Designing a minibinder against a bacterial putative pterin-4-alpha-carbinolamine dehydratase

The target is a putative pterin-4-alpha-carbinolamine dehydratase from bacteria: MRTNDANKLLANRSCRSCVWGVKLPGEKIGEYKSQISSEWSFESDGGIEKLYRRWKFKNFNEAKAFVDKISELAEAEGHHPDITFSYDYVEIVLYTHKAGGLAEEDFILAAKIDKIL

The starting minibinder is: DPNKGYKYILKKTPDKPLFKAVDRKGKEAEILKDPDMTKEEFKELAKKKGIENVDYDFVYEIAKSLLKKRN

The predicted pose of the binder on its target:
Amino acid sequence: MRTNDANKLLANRSCRSCVWGVKLPGEKIGEYKSQISSEWSFESDGGIEKLYRRWKFKNFNEAKAFVDKISELAEAEGHHPDITFSYDYVEIVLYTHKAGGLAEEDFILAAKIDKIL
Amino acid sequence: DPNKGYKYILKKTPDKPLFKAVDRKGKEAEILKDPDMTKEEFKELAKKKGIENVDYDFVYEIAKSLLKKRN
């Protein structure tokens, strides 16, 4: 079940309206993290901090439908996550390469993804 | 289900988006690196690499969307 309050604030914003590629300070990262699903976690890879979330699905058709919706959203927002998917799961990694870490657009997209299911 | 044999990885790299399939033993087959690859070239390459029983159209369109962003 999605709460409407925190996701609506970030989810109502546009990745296209951000100052793109600006790495967030830790205080802002904490603030934005509290406004997206608690199922998102931090992952450090090669010294780069990223958002990570995994979803389980009944079968490939359900996973495929979710990936399709994410791809439509990413196209509309101009920001694309790293996607891993298989028969019964989807994993999403969000970060901004130009920022070398987490930027506002990553949290905006995470909040919008929270509303898909 | 044939799709249980693979996972698909779509990611941004500094140079270009990367699409590959990984079987249950961890063997990787790089399928699509070229944004100009046609759907038919994609299907032939996937079959040549032993990637079968997948929704080629869906996978191709997702990979192409990610490659389009690189351009």
């Amino acid at each position: 079940m999605r709460t409407n309050d925190a996701n609506k604030l970030l989810a109502n914003r546009s990745c296209r309206s951000c100052v793109w590629g600006v790495k967030l300070p830790g205080e802002k990262i904490g603030e934005y993290k509290s406004q997206i699903s608690s199922e998102w976690s931090f992952e450090s890879d090669g010294g780069i901090e990223k958002l990570y979330r995994r979803w389980k699905f009944k079968n490939f058709n359900e996973a495929k439908a979710f990936v399709d919706k994410i791809s439509e959203l990413a196209e509309a927002e101009g920001h694309h996550p790293d996607i891993t998917f298989s028969y019964d799961y989807v994993e999403i990694v969000l970060y901004t390469h130009k920022a070398g870490g987490l930027a506002e657009e990553d949290f905006i997209l995470a909040a919008k993804i929270d509303k898909i299911l | 289900d044939p799709n249980k044999g693979y996972k698909y990885i779509l990611k941004k790299t500094p140079d270009k988006p990367l699409f590959k399939a990984v079987d249950r033993k961890g063997k990787e087959a790089e399928i699509l690196k070229d944004p100009d690859m046609t759907k038919e070239e994609f299907k032939e390459l996937a079959k040549k690499k032993g990637i079968e029983n997948v929704d080629y159209d869906f996978v191709y369109e997702i990979a192409k969307s990610l490659l389009k962003k690189r351009n």

All structures and outcomes here come from computation, not from measurement.

Is the predicted effect on affinity of binder mutations Y to S at position 8, F to E at 58 and K to N at 69 positive, negative or null? Negative, relative to the template, the best design so far. Binder Y8 lies against target F60 and F85, and binder F58 against target K64. The mutant cannot be placed reliably, perhaps because both rings are gone.

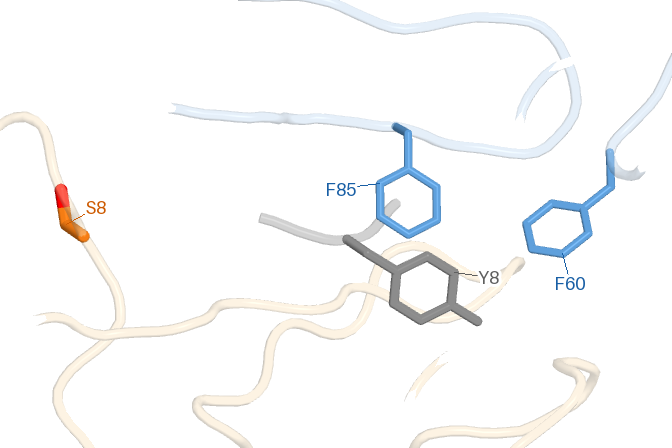
Y to S at position 8, overlaid on the template's pose, with the old side chain gray, the new one orange and target F60 and F85 blue. Only one of the repeated predictions is pictured each time, with dashes for its possible hydrogen bonds; the discussion ignores those that don't recur across predictions.

Would I regret ordering Y to L at position 8, R to L at 24 and I to Y at 62? Probably; predicted binding gets worse. Binder R24 and I62 have no stable target contacts to lose, and the mutant's pose is uncertain. Losing the ring at 8 or crowding at 62 could be responsible.

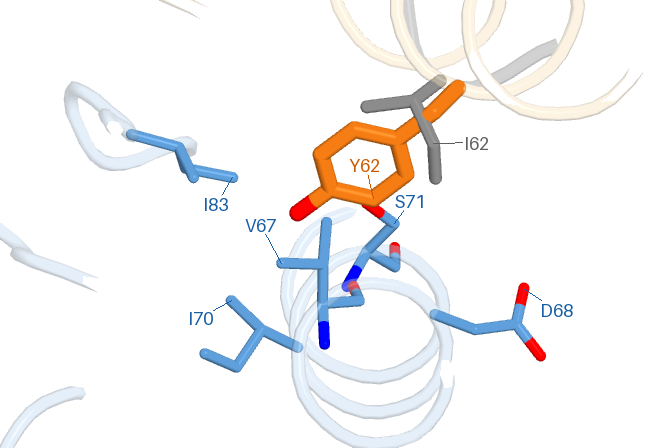
I to Y at position 62, overlaid on the template's pose near target V67, S71 and I83.

Does the mutant with K to R at position 7, Y to E at 8 and F to E at 58 show enhanced predicted affinity? No, diminished. Again no dependable pose emerges. Binder K7 only grazes the target, so the likelier cause is replacing aromatic packing with charged groups that are costly to bury.

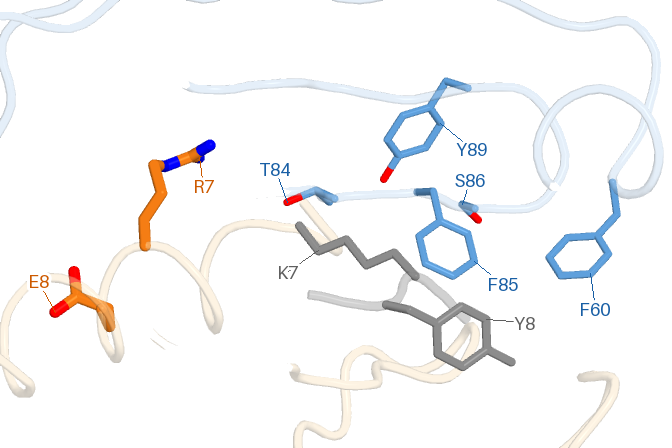
Y to E at position 8 and K to R at 7, overlaid on the template's pose near target F60, T84 and F85.

Do K to S at position 4, K to V at 33 and F to W at 58 reduce predicted binding? No, they increase it greatly, and this mutant becomes the template. In the binder's second helix, F58 rests only on target K64; W58 also reaches target V67, D68 and F85 and hydrogen-bonds to D68. Its larger ring and NH donor plausibly explain the gain, though the mutation is not tested alone. Binder S4 loosens contact with target Y87, and V33 makes no lasting contact.

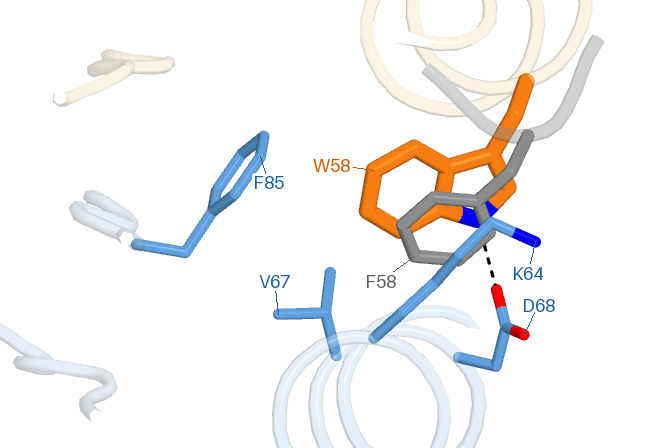
F to W at position 58, with target K64, V67, D68 and F85.

After D to E at position 1, how well is this binder expected to bind? Probably less well than before. Binder D1 sits against target Y87, whereas E1 finds no steady partner, and binder N3 leaves target F60 and Y87. The charge is unchanged, so the extra length may unsettle this loop.

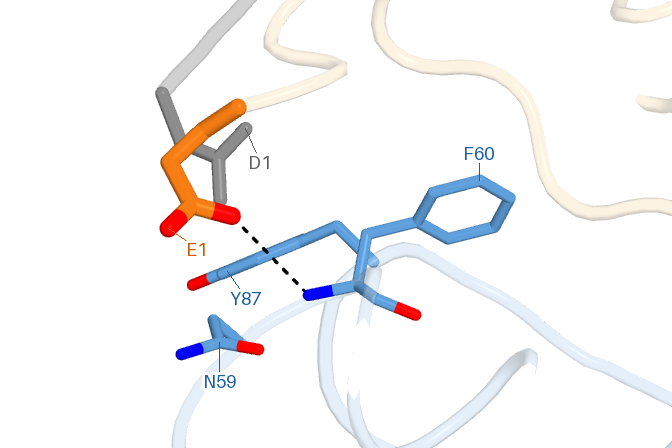
D to E at position 1, with target N59, F60 and Y87.

Is the predicted effect of K to A at position 69 positive, negative or null? Strongly positive, and the template now includes it. In the binder's tail, K69 touches target H80, while A69 fits against both H79 and H80. Binder N71 also gains hydrogen bonds to target H97, and binder V54 meets target F85. A small methyl group seems to let the tail settle closer.

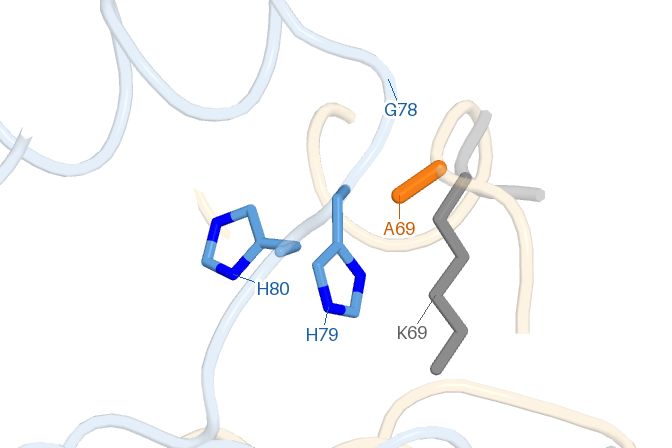
K to A at position 69, with target G78, H79 and H80.

Would I regret ordering G to N at position 5, K to I at 12 and K to R at 68? Probably; predicted binding gets much worse. Binder K12 hydrogen-bonds to the backbone of target H80 and Y95, which isoleucine's side chain cannot do. That is the likeliest cause, since binder R68 keeps the salt bridge to target E75 and position 5 still has no stable contact.

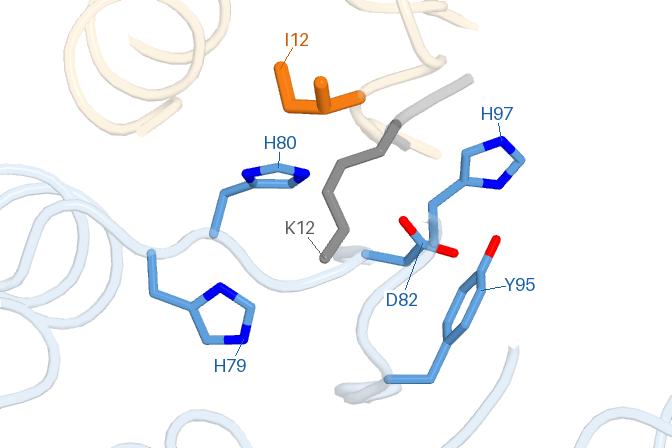
K to I at position 12, with target H80, D82 and Y95.

Does the mutant with K to N at position 11, W to Y at 58 and V to I at 59 show enhanced predicted affinity? No, diminished. Binder Y58 keeps the hydrogen bond to target D68 but lacks tryptophan's reach to target F60 and V67. Contacts at binder positions 11 and 59 persist, which points to the smaller ring.

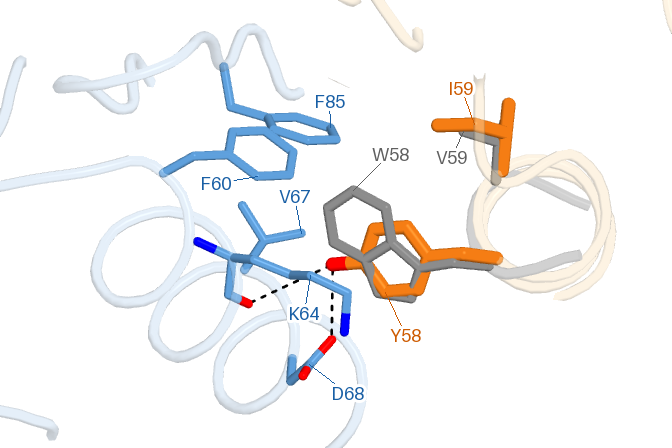
W to Y at position 58 and V to I at 59, with target F60, V67, D68 and F85.

Do K to Y at position 11, W to D at 58 and N to K at 71 reduce predicted binding? Yes, sharply, and no reliable pose remains. Aspartate would strip away the ring's packing and put negative charge beside target D68. The contacts of binder K11 with target D82, and binder N71 with target H97 and K98, may suffer too.

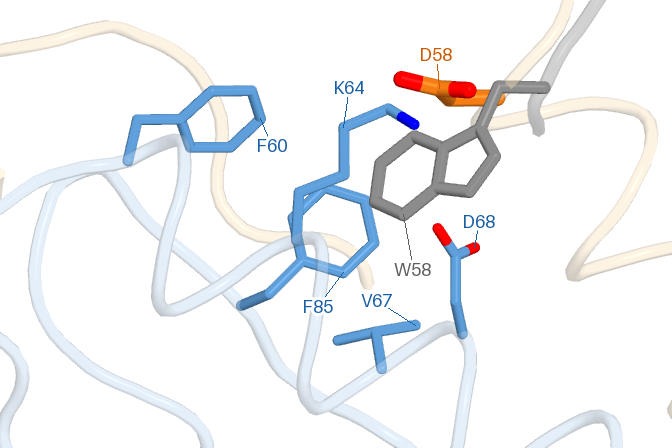
W to D at position 58, overlaid on the template's pose near target K64, D68 and F85.

After I to S at position 9, K to T at 12 and L to S at 66, how well is this binder expected to bind? Probably less well. Binder T12 trades lysine's hydrogen bonds to target H80 and Y95 for new ones to D82 and H97. Binder S9 and S66 still touch target T84 and H80, respectively, but offer less nonpolar surface. Any of these changes could contribute.

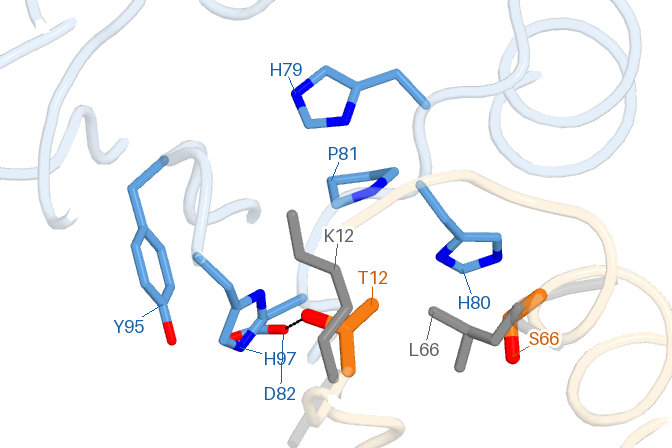
K to T at position 12 and L to S at 66, with target H80, D82, Y95 and H97.

Is the predicted effect of Y to E at position 8, L to Y at 10 and A to S at 69 positive, negative or null? Strongly negative. Binder Y8 and L10 pair backbone to backbone with target F85 and I83. The mutant loses these bonds and shifts its pose, suggesting that strand pairing depends on suitable side chains. A new hydrogen bond from binder S69 to target H80 does not compensate.

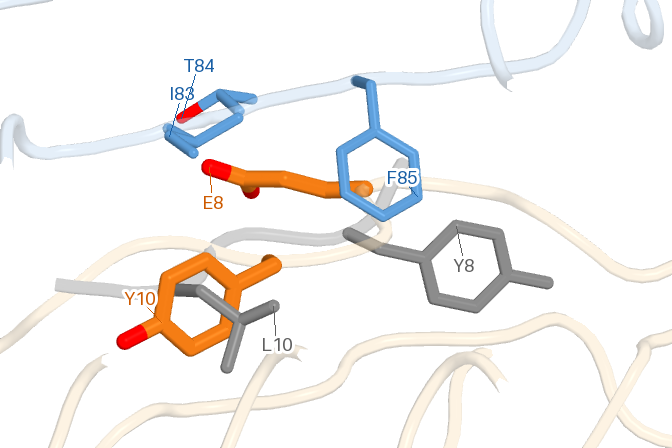
L to Y at position 10 and Y to E at 8, with target I83, T84 and F85.

Would I regret ordering D to L at position 1, W to Q at 58 and S to T at 65? Probably; predicted binding weakens. Binder Q58 still hydrogen-bonds to target D68 but misses F60, V67 and F85, suggesting that this bond cannot replace nonpolar packing. Binder positions 1 and 65 also lose their respective hydrogen bonds to target Y87 and E75, so the blame may be shared.

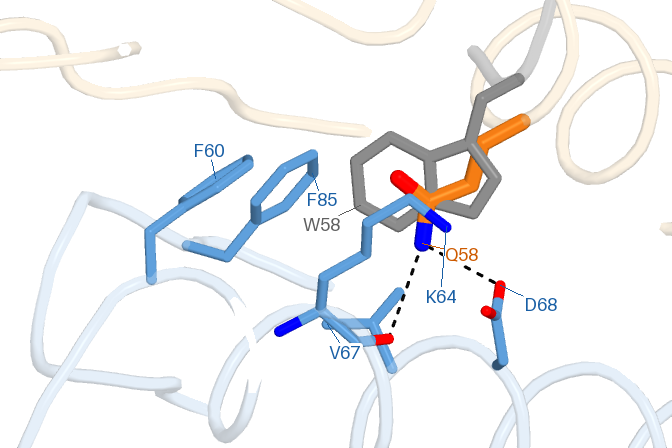
W to Q at position 58, with target F60, V67, D68 and F85.

Does the mutant with only K to I at position 12 show enhanced predicted affinity? No, greatly diminished. Binder I12 merely brushes target P81 and D82, and the hydrogen bonds to target H80, Y95 and D82 vanish. Binder R70 also slips off target W20. Lysine's long reach and amino group appear to anchor this end of the interface.

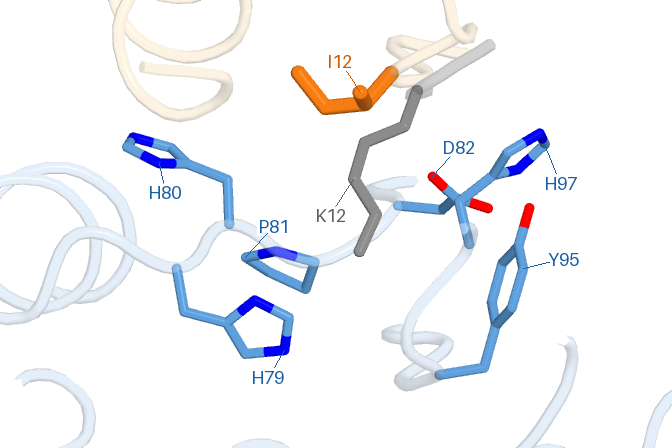
K to I at position 12, with target H80, P81, D82 and Y95.

Does I to L at position 62 reduce predicted binding? No, binding holds, and the template keeps I62. Binder L62 rests on target V67, which isoleucine only skims, but binder V54 leaves target F85 and binder N71 loses a hydrogen bond to target H97. Gains and losses may cancel.

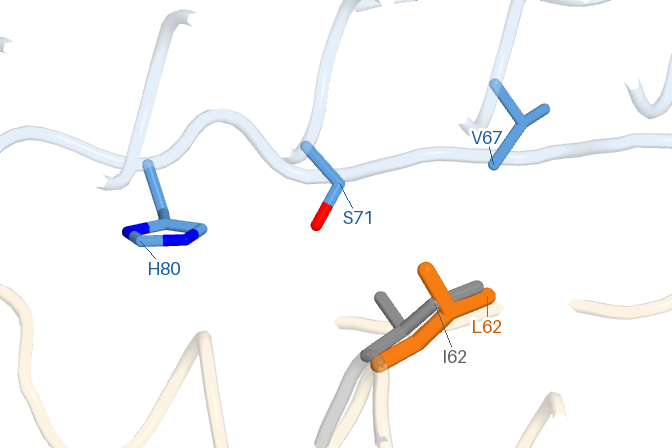
I to L at position 62, with target V67, S71 and H80.

After V to I at position 59, S to K at 65 and R to V at 70, how well is this binder expected to bind? Probably far less well. Binder R70 lies on target W20 and shares a backbone hydrogen bond with target G78; valine does neither. Binder K65 touches target S71 but gives up serine's bond to E75. These losses apparently outweigh closer packing of binder I59 on target F85.

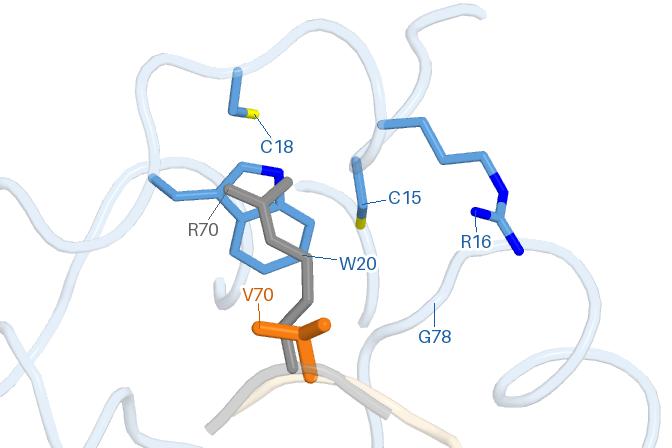
R to V at position 70, with target W20 and G78.

Is the predicted effect of D to G at position 1, K to L at 11 and R to L at 70 positive, negative or null? Strongly negative. Binder L11 still meets target D82, but binder G1 loses target Y87 and binder L70 loses target W20 and G78. Hydrogen bonds from binder N71 to target H97 also disappear, suggesting a loosened tail.

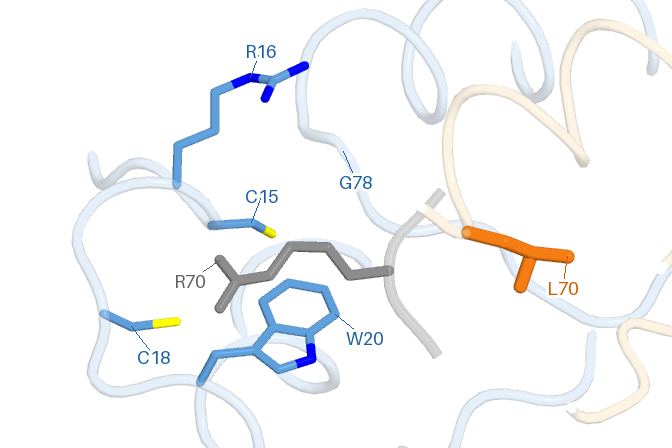
R to L at position 70, with target W20 and G78.

Would I regret ordering Y to F at position 8, L to T at 66 and R to F at 70? Probably; predicted binding falls steeply. Binder F8 preserves the pairing and packing with target F85, so the cause likely lies elsewhere. Binder T66 scarcely reaches target H80, and binder F70 fails to take over arginine's contacts with target W20 and G78.

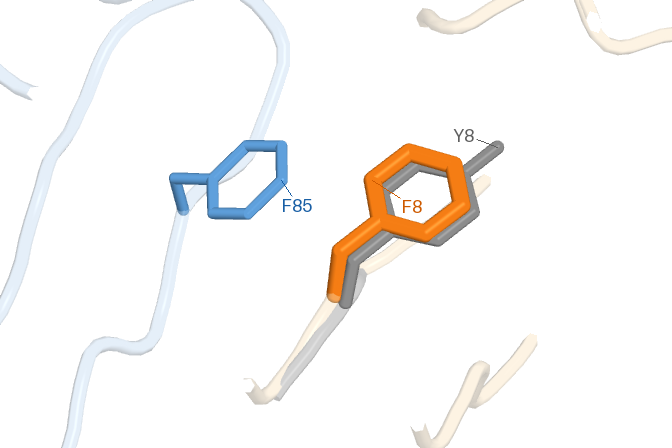
Y to F at position 8, with target F85.

The best design overall carries K to S at position 4, K to V at 33, F to W at 58 and K to A at 69. It has a confidently modelled interface and is predicted to bind far better than the start: DPNSGYKYILKKTPDKPLFKAVDRKGKEAEILVDPDMTKEEFKELAKKKGIENVDYDWVYEIAKSLLKARN

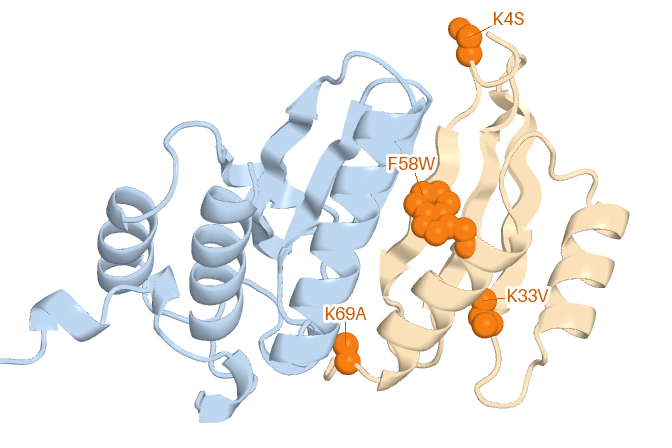
The final complex, with the target pale blue, the binder pale orange and side chains that differ from the start as orange spheres.

The predictions favor a binder strand paired with target I83 and F85, probably with an aromatic residue at position 8, and with lysine at 12 to reach the backbone of target H80 and Y95. On the binder's helix, they favor tryptophan at 58, covering the patch around target V67 and F85 while hydrogen-bonding to D68; either isoleucine or leucine serves at 62. At the binder's ends, they favor aspartate at 1 beside target Y87, alanine at 69 against target H79 and H80, and arginine at 70 on target W20.

Single mutations argue against glutamate at binder position 1, isoleucine at 12 and lysine at 69. Combined mutations suggest, less firmly, avoiding nonaromatic residues at 8, smaller or acidic ones at 58 and hydrophobic replacements at 70.